# A minibinder on the helical face of a DUF4375 protein

The binder covered a largely helical surface of a DUF4375 domain-containing protein from Paenibacillaceae, where nonpolar side chains lay beside charged and polar ones. All structures and binding outcomes here were computed, not measured.

Target sequence: MLQNRPLVTLEEMVTESELFQSVYPDLIGEMERIENARGKLNDFQLMLAVAHAKNGLGVLSYERRQIINAIFDSFINLYRKNGRMSAERWAKETFGCYIESELEDVSDVVVRIEELHHLIHDRETELLQMYRELYMLENYTQKDEPAPAVDSPSGEPNASNDGGRS

Starting binder: SDEKVRLLYRLWDRTPDVFTHAAVTVDRLGLPEDEATAVLRRTVELVDQGRPDEAQRYLAEVAQ

Predicted starting complex, target first:
């Protein structure tokens, strides 16, 4: 049994997105082929659409099978509980799963790219501010140690307030 | 029917590869409800016995 990981690398996130993105048009196509008029698929029909999309992936490693099965499980649950639009929005926002009709207007794609650049910049700034606060608080909790940080080597038995030369 | 859904969800939970094969097989053959249910029931039975490779062979035989 694989252990849970506390962190996901960018490479792992891209790999998961590429895997789901590769089958997402087939999943949407199978759902539309099966869907009767504009109705919600019943549970059997949804499972058939998932099976056909999954069948198109071919042979996957154990790790990739676990990833895609977890993604499909989430999609199925969202579809059943909140409807198709909620499941599709989740796929788009979480994995970048778009269909070609959504990407046909290049100006909308360019606007979204610019928006993402700004969002990324904002998050980087927030991260730096959190690191600054963390370091300040960590240094505060070490204030009672006899070895102050900058002007004195660690291991001094008593901190000197005269060491605050910089 | 509810039974077909229950059987598919059980396969999905236990052995997603057998689930995929079973669902595609039943759909491609266009089996009537009773026959589809019987195929799924037998598939689940083999999986529950710890015989997923035999379930795959059974499904291949059903598809001819």
């Amino acid at each position: 049994m694989l252990q849970n990981r506390p962190l996901v690398t960018l490479e792992e996130m891209v790999t998961e997105s590429e895997l789901f993105q590769s089958v997402y048009p087939d999943l949407i196509g199978e759902m539309e082929r099966i869907e009767n008029a504009r109705g919600k698929l019943n549970d059997f029909q949804l499972m058939l659409a998932v099976a056909h999309a999954k069948n198109g992936l071919g042979v996957l490693s154990y790790e990739r099978r676990q990833i895609i099965n977890a993604i499909f499980d989430s999609f199925i649950n969202l579809y059943r509980k909140n409807g198709r639009m909620s499941a599709e929005r989740w796929a788009k926002e979480t994995f970048g799963c778009y269909i070609e009709s959504e990407l046909e207007d290049v100006s909308d794609v360019v606007v979204r790219i610019e928006e993402l650049h700004h969002l990324i910049h904002d998050r980087e700034t927030e991260l730096l501010q959190m690191y600054r606060e963390l370091y300040m608080l960590e240094n505060y909790t070490q204030k009672d140690e006899p070895a102050p940080a900058v002007d004195s080597p660690s291991g001094e038995p008593n901190a000197s307030n005269d060491g605050g030369r910089s | 029917s509810d039974e077909k859904v229950r059987l598919l969800y059980r396969l999905w939970d236990r052995t997603p590869d057998v689930f995929t094969h079973a669902a595609v097989t039943v759909d491609r053959l266009g089996l009537p409800e009773d026959e589809a249910t019987a195929v799924l029931r037998r598939t689940v039975e083999l999986v529950d016995q710890g015989r997923p490779d035999e379930a795959q062979r059974y499904l291949a035989e059903v598809a001819q």

The 64-residue binder met this surface with its first two helices. Each mutant was made from, and compared with, the best design so far, called the template. Substitutions always refer to the binder.

## The contact faces of helices 1 and 2

The first mutant changed Ala23 to Ser and Asp27 to Val in helix 2. Ala23 had grazed target Leu48 and Ala51, while Asp27 had rested on Leu48 and hydrogen-bonded to His52. Much weaker binding was computed, with no reliable placement of the binder. Valine cannot make that side-chain hydrogen bond, which may have mattered.

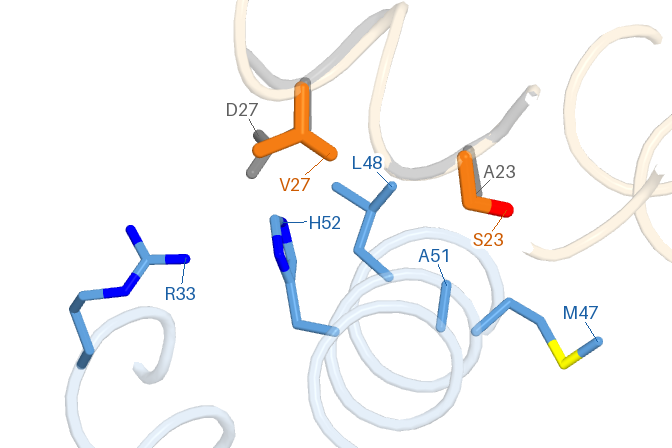
Ala23 to Ser and Asp27 to Val near target Leu48, Ala51 and His52, with old side chains gray, new ones orange and target residues blue. Only one of the repeated predictions is pictured each time, with dashes for its possible hydrogen bonds; some don't hold up in repeat predictions, and the text doesn't count them.

Trp12 to Leu, in helix 1, came with Phe19 to Val, in helix 2. Trp12 had touched target Met47, Lys54, Asn69, Phe72 and Ile76 and hydrogen-bonded to Asp73; Phe19 had lain against Met47 and Ala51. With these present, the predicted hold loosened greatly. No dependable complex emerged, perhaps because two neighboring side chains shrank together.

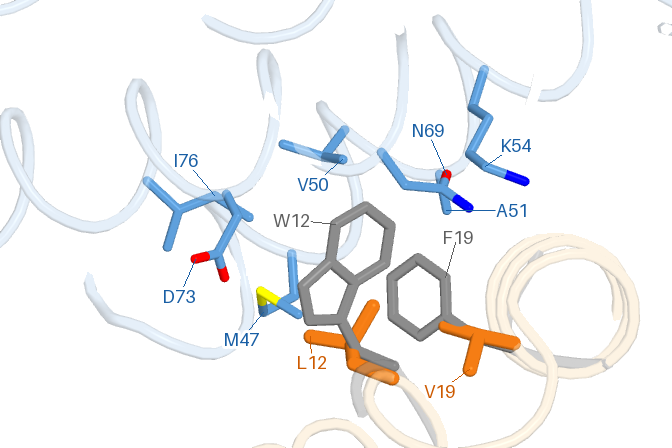
Trp12 to Leu and Phe19 to Val, with target Met47, Ala51 and Asp73.

In helix 1, Leu8 to Met and Tyr9 to Gln replaced residues touching target Phe44 and Met47, respectively. The mutant was predicted to be a far weaker binder, of uncertain orientation. Flexible side chains may have covered this nonpolar patch less well.

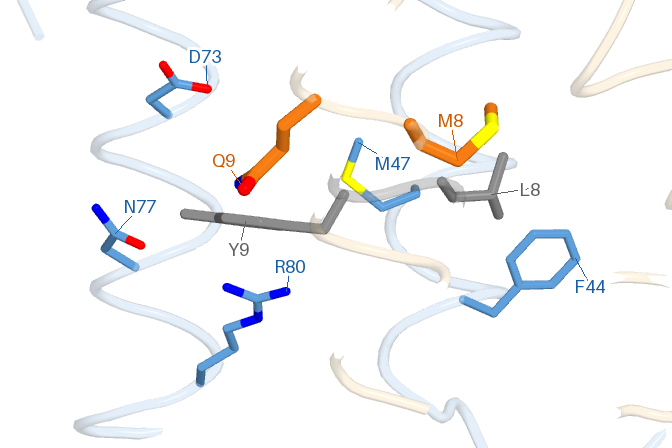
Leu8 to Met and Tyr9 to Gln beside target Phe44 and Met47.

Leu8 to Tyr and Trp12 to Phe altered the contact with target Phe44 and the broad one around Asp73. Computed binding fell steeply, leaving no trustworthy geometry. Tyrosine may have crowded Phe44, and phenylalanine lacks the indole hydrogen-bond donor.

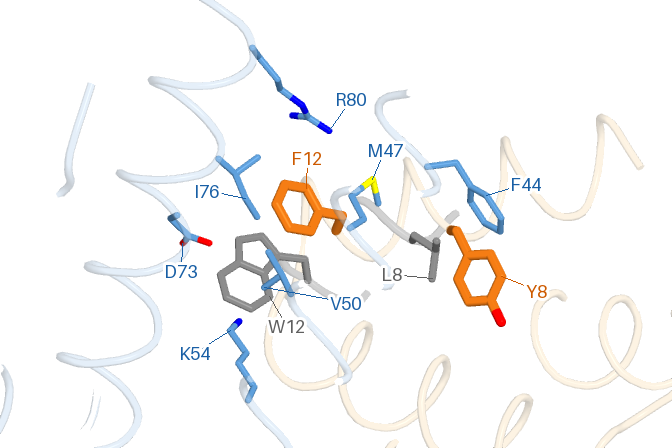
Leu8 to Tyr and Trp12 to Phe, with target Phe44, Met47 and Asp73.

## Helix 2 around target His52

Val24 to His was paired with Asp27 to Asn. Val24 had sat against target Ala51, His52 and Asn55, near Asp27's hydrogen bond. The modelled grip slackened sharply, and docking was unresolved. Either the bulkier ring or the lost charge could have been responsible.

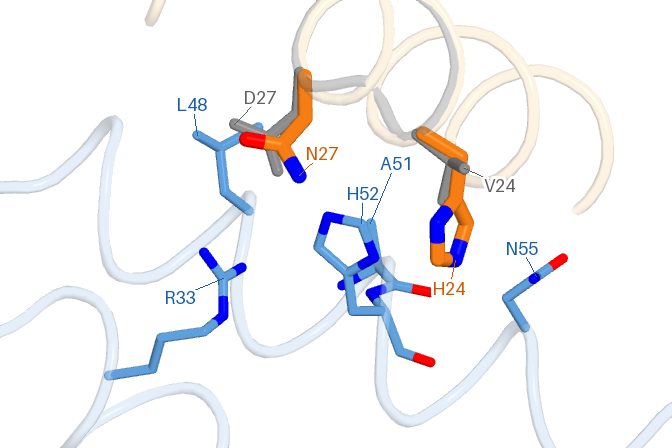
Val24 to His and Asp27 to Asn near target Ala51, His52 and Asn55.

Val24 to Glu and Asp27 to Glu changed the same two contacts with target His52. This made a much weaker binder in the prediction, without a settled position. Charge survived at 27, but the longer reach, or a partly buried carboxylate at 24, may have been costly.

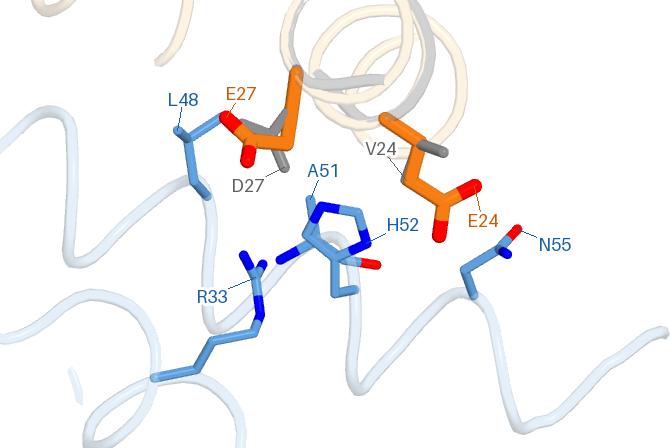
Val24 to Glu and Asp27 to Glu around target His52.

Ala23 to Trp and Asp27 to Ser replaced the two residues facing target Leu48. Far weaker binding was calculated, with no credible arrangement. An indole may not have fitted where alanine had, and serine may have fallen short of His52.

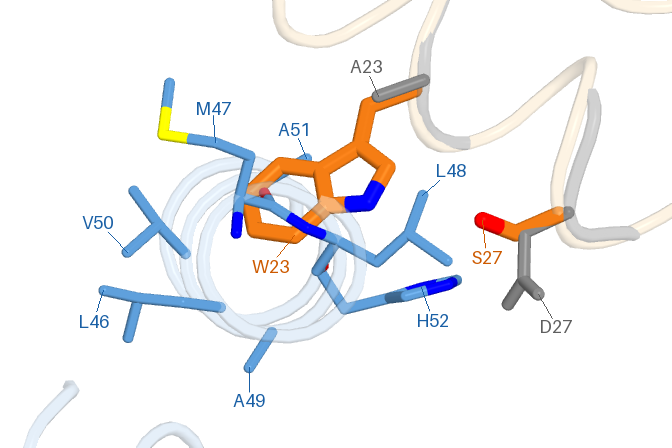
Ala23 to Trp and Asp27 to Ser beside target Leu48, Ala51 and His52.

## Along helix 2 and the start of helix 1

Asp17 to Tyr accompanied Ala23 to Ser. Asp17, early in helix 2, had formed salt bridges with target Lys54 and Arg65; Ala23 had lain just within reach of Leu48. The expected hold was far looser, and the binder found no clear seat. Losing an acid near basic residues was one plausible cause.

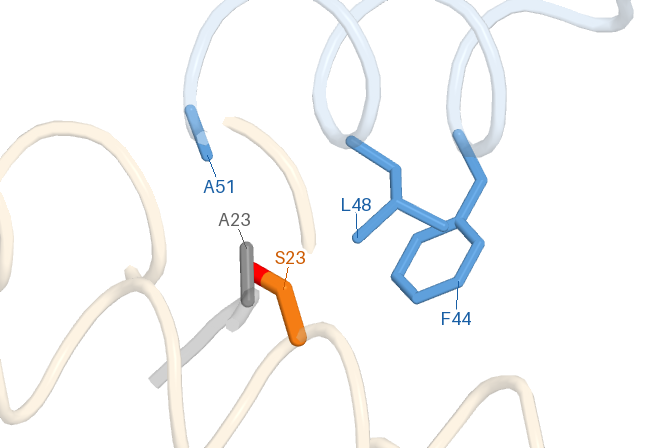
Ala23 to Ser, with target Phe44, Leu48 and Ala51.

Pro16 to Tyr and Asp27 to Trp changed opposite ends of helix 2, which had touched target Asn69 and His52. The binder became much weaker by prediction, its placement doubtful. Two large rings may have kept the helix from lying flat.

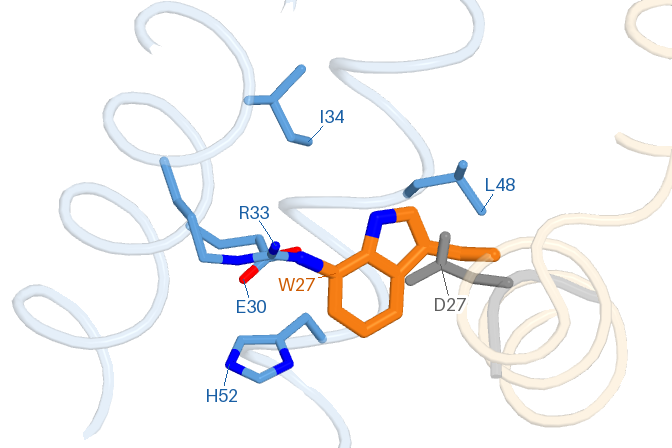
Asp27 to Trp near target Arg33, Leu48 and His52.

Lys4 to Leu replaced a helix 1 contact with target Phe44, and Asp17 to Pro replaced the salt-bridging acid. Computed binding dropped heavily, with no convincing complex. Proline removes both charge and a backbone NH, though its effect could not be separated from leucine's.

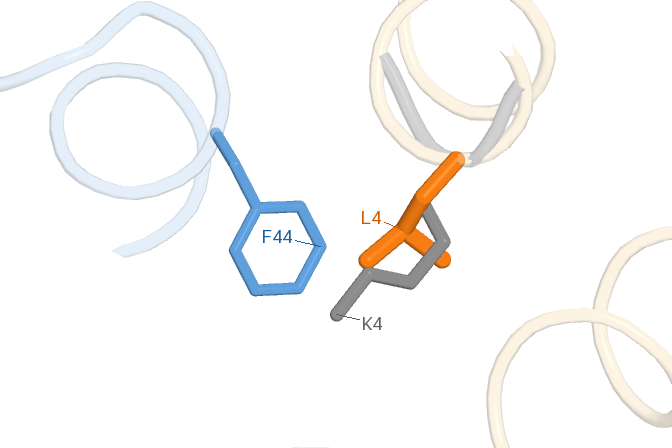
Lys4 to Leu beside target Phe44.

Phe19 to Tyr and Ala23 to Leu enlarged the two residues flanking target Ala51. The predicted hold weakened greatly, and the orientation was unclear. There may have been little room for an added hydroxyl or a branched chain.

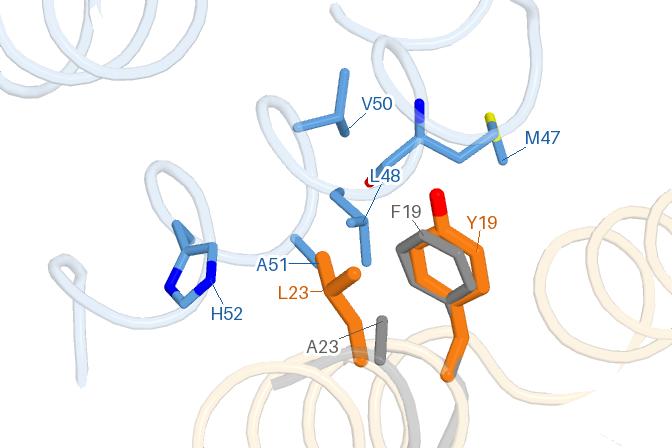
Phe19 to Tyr and Ala23 to Leu, with target Met47, Leu48 and Ala51.

Asp17 to Glu lengthened the partner of target Lys54 and Arg65, while Phe19 to Met replaced the ring on Met47. The mutant was modelled as a far weaker binder, lacking a reliable fit. Retaining charge and hydrophobicity did not suffice, suggesting that shape mattered.

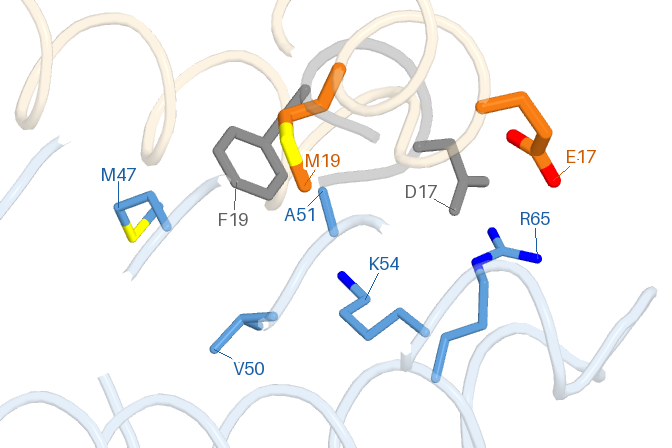
Asp17 to Glu and Phe19 to Met near target Met47, Lys54 and Arg65.

## Around target Lys54 and Met47

Trp12 to Asp came with Thr20 to Val. Trp12 had spanned the surface from target Met47 to Ile76, and Thr20, in helix 2, had touched Asn55 and hydrogen-bonded to Lys54. Tighter binding was computed, and this mutant became the template.

Asp12 formed salt bridges with target Arg5 and Lys54, while Val20 kept contact with Lys54 and Asn55 without the hydrogen bond. Binder Leu8 reached Met47, Tyr9 reached Arg5, and Pro16 shifted from Asn69 to Arg65; Asp17 lost its bridge to Arg65, and Val24 left Ala51. The new ion pairs may have compensated for the indole, as leucine and phenylalanine could not, or valine may have supplied the gain.

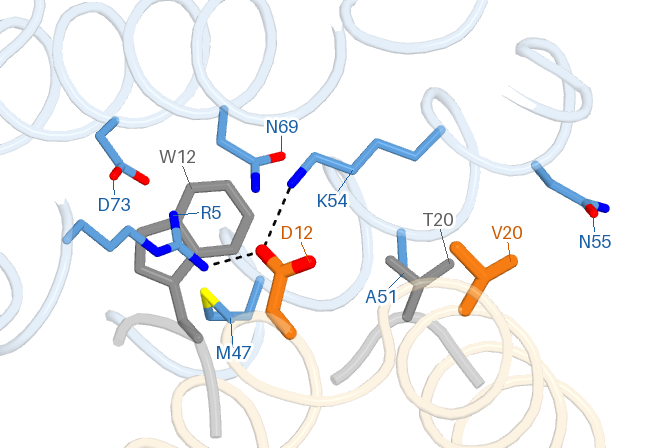
Trp12 to Asp and Thr20 to Val, with target Arg5, Lys54 and Asn55.

Tyr9 to Phe was combined with Pro16 to Gln. In this template, Tyr9 had touched target Leu2, Arg5 and Met47, and Pro16 had touched Arg65. The predicted hold loosened drastically, and no well-defined complex formed. The old contacts offered no clear explanation.

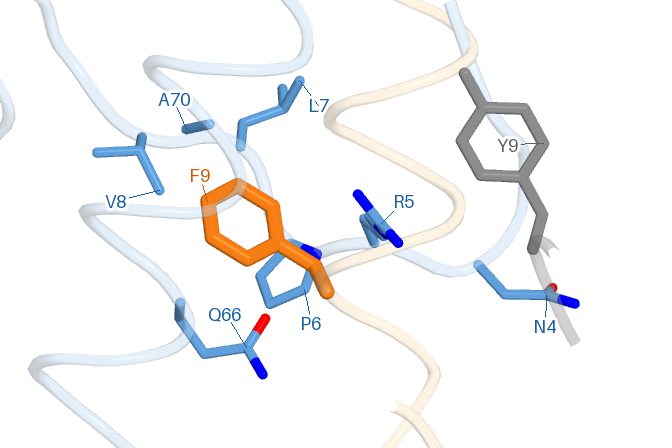
Tyr9 to Phe near target Asn4, Arg5 and Pro6.

Tyr9 to Phe was then paired with Val5 to Thr, replacing a helix 1 residue that had lain on target Asp43 and Phe44. The result was a tighter predicted binder, and both substitutions entered the template.

Thr5 retained only Asp43, and Phe9 only Met47. Binder Asp12 gained a backbone hydrogen bond to Arg5 and contact with Met47, but sat near the like-charged Asp73. Binder Leu8 left Met47, Asp13 lost a salt bridge to Arg5, and Pro16 left Arg65. These contacts did not readily explain the gain, though threonine may have suited the acidic Asp43. Since Phe9 appeared in both mutants, Gln16 was the likelier culprit before.

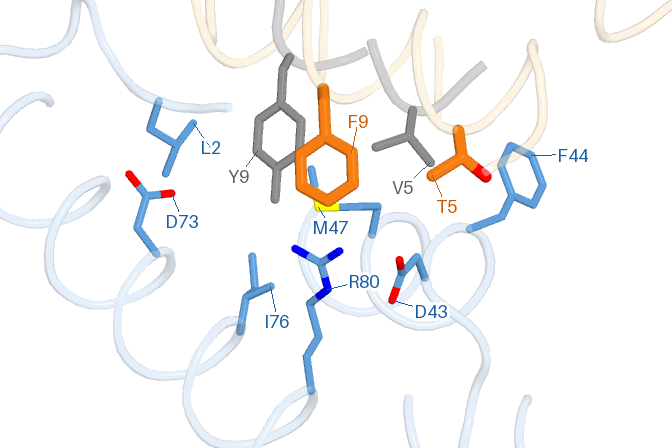
Val5 to Thr and Tyr9 to Phe beside target Asp43, Phe44 and Met47.

Asp12 to Trp came with Pro16 to Glu. Asp12 had bridged target Arg5 and Lys54 while lying close to Asp73, and Pro16 had only brushed Asn69. Computed binding tightened, making this the template.

Trp12 recovered its broad contacts and its hydrogen bond to Asp73, keeping the backbone bond to Arg5. Glu16 lay against Lys54, hydrogen-bonded to Asn69 and formed a salt bridge with Arg65. Binder Thr5 reached Phe44, and Phe9 reached Ile76. The pair probably relieved repulsion from Asp73 while placing an acid by Arg65, a charge that neither tyrosine nor glutamine had offered.

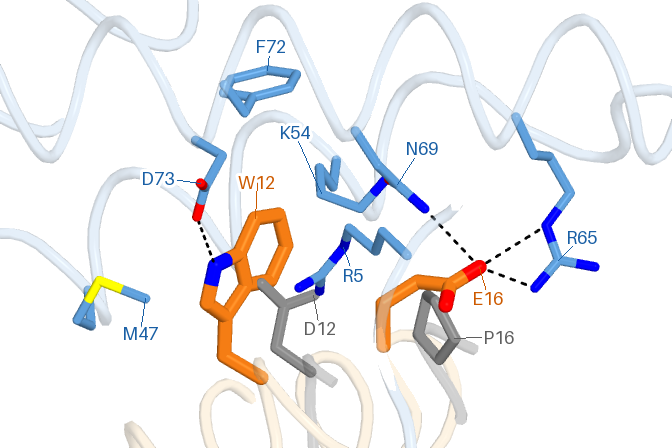
Asp12 to Trp and Pro16 to Glu, with target Lys54, Arg65, Asn69 and Asp73.

Phe9 to Leu was paired with Phe19 to Asn. Phe9 had contacted target Asp43, Met47, Ile76 and Arg80; Phe19 had covered Met47, Val50 and Ala51. The expected hold loosened severely, with no secure placement. Removing both rings probably left Met47 poorly covered.

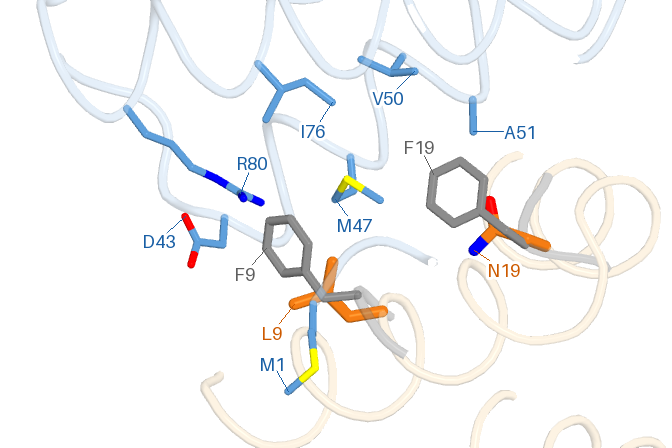
Phe9 to Leu and Phe19 to Asn around target Met47, Val50 and Ile76.

## The interface as a whole

The best design carried Val5 to Thr, Tyr9 to Phe, Pro16 to Glu and Thr20 to Val, with Trp12 restored. It was predicted to bind far better than the start, with a confidently modelled interface.

Final binder: SDEKTRLLFRLWDRTEDVFVHAAVTVDRLGLPEDEATAVLRRTVELVDQGRPDEAQRYLAEVAQ

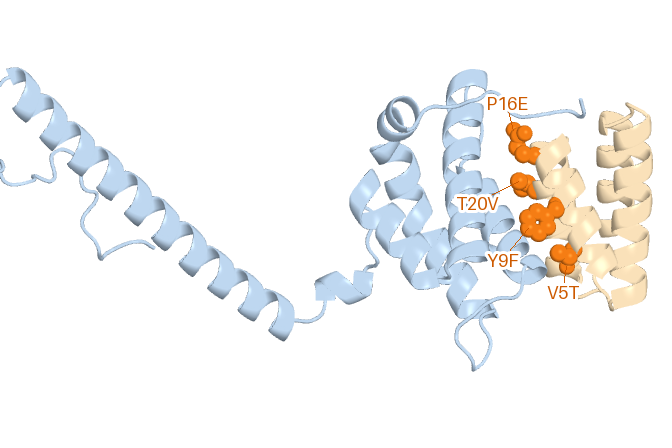
The final complex, with the target pale blue, the binder pale orange and side chains differing from the start as orange spheres.

The predictions favored nonpolar cover for target Phe44 and Met47, chiefly from binder Leu8, Phe9, Trp12 and Phe19, with Lys4, Thr5 and helix 3's Leu40 also meeting Phe44. Trp12 offered both breadth and a donor for Asp73, although aspartate was tolerated there alongside Val20. At the polar edges, they favored an acid at binder position 16 for target Arg65 and Asp27 for His52, with compact Val20, Ala23 and Val24 between.

They disfavored mutants that replaced Phe19 or Asp27, enlarged position 23 or 24, or put neutral tyrosine or glutamine at 16. Mutants altering Leu8 or Asp17 also fared badly, although Asp17 was not among the final contacts. Because every substitution came with another, these preferences remained inferences from pairs.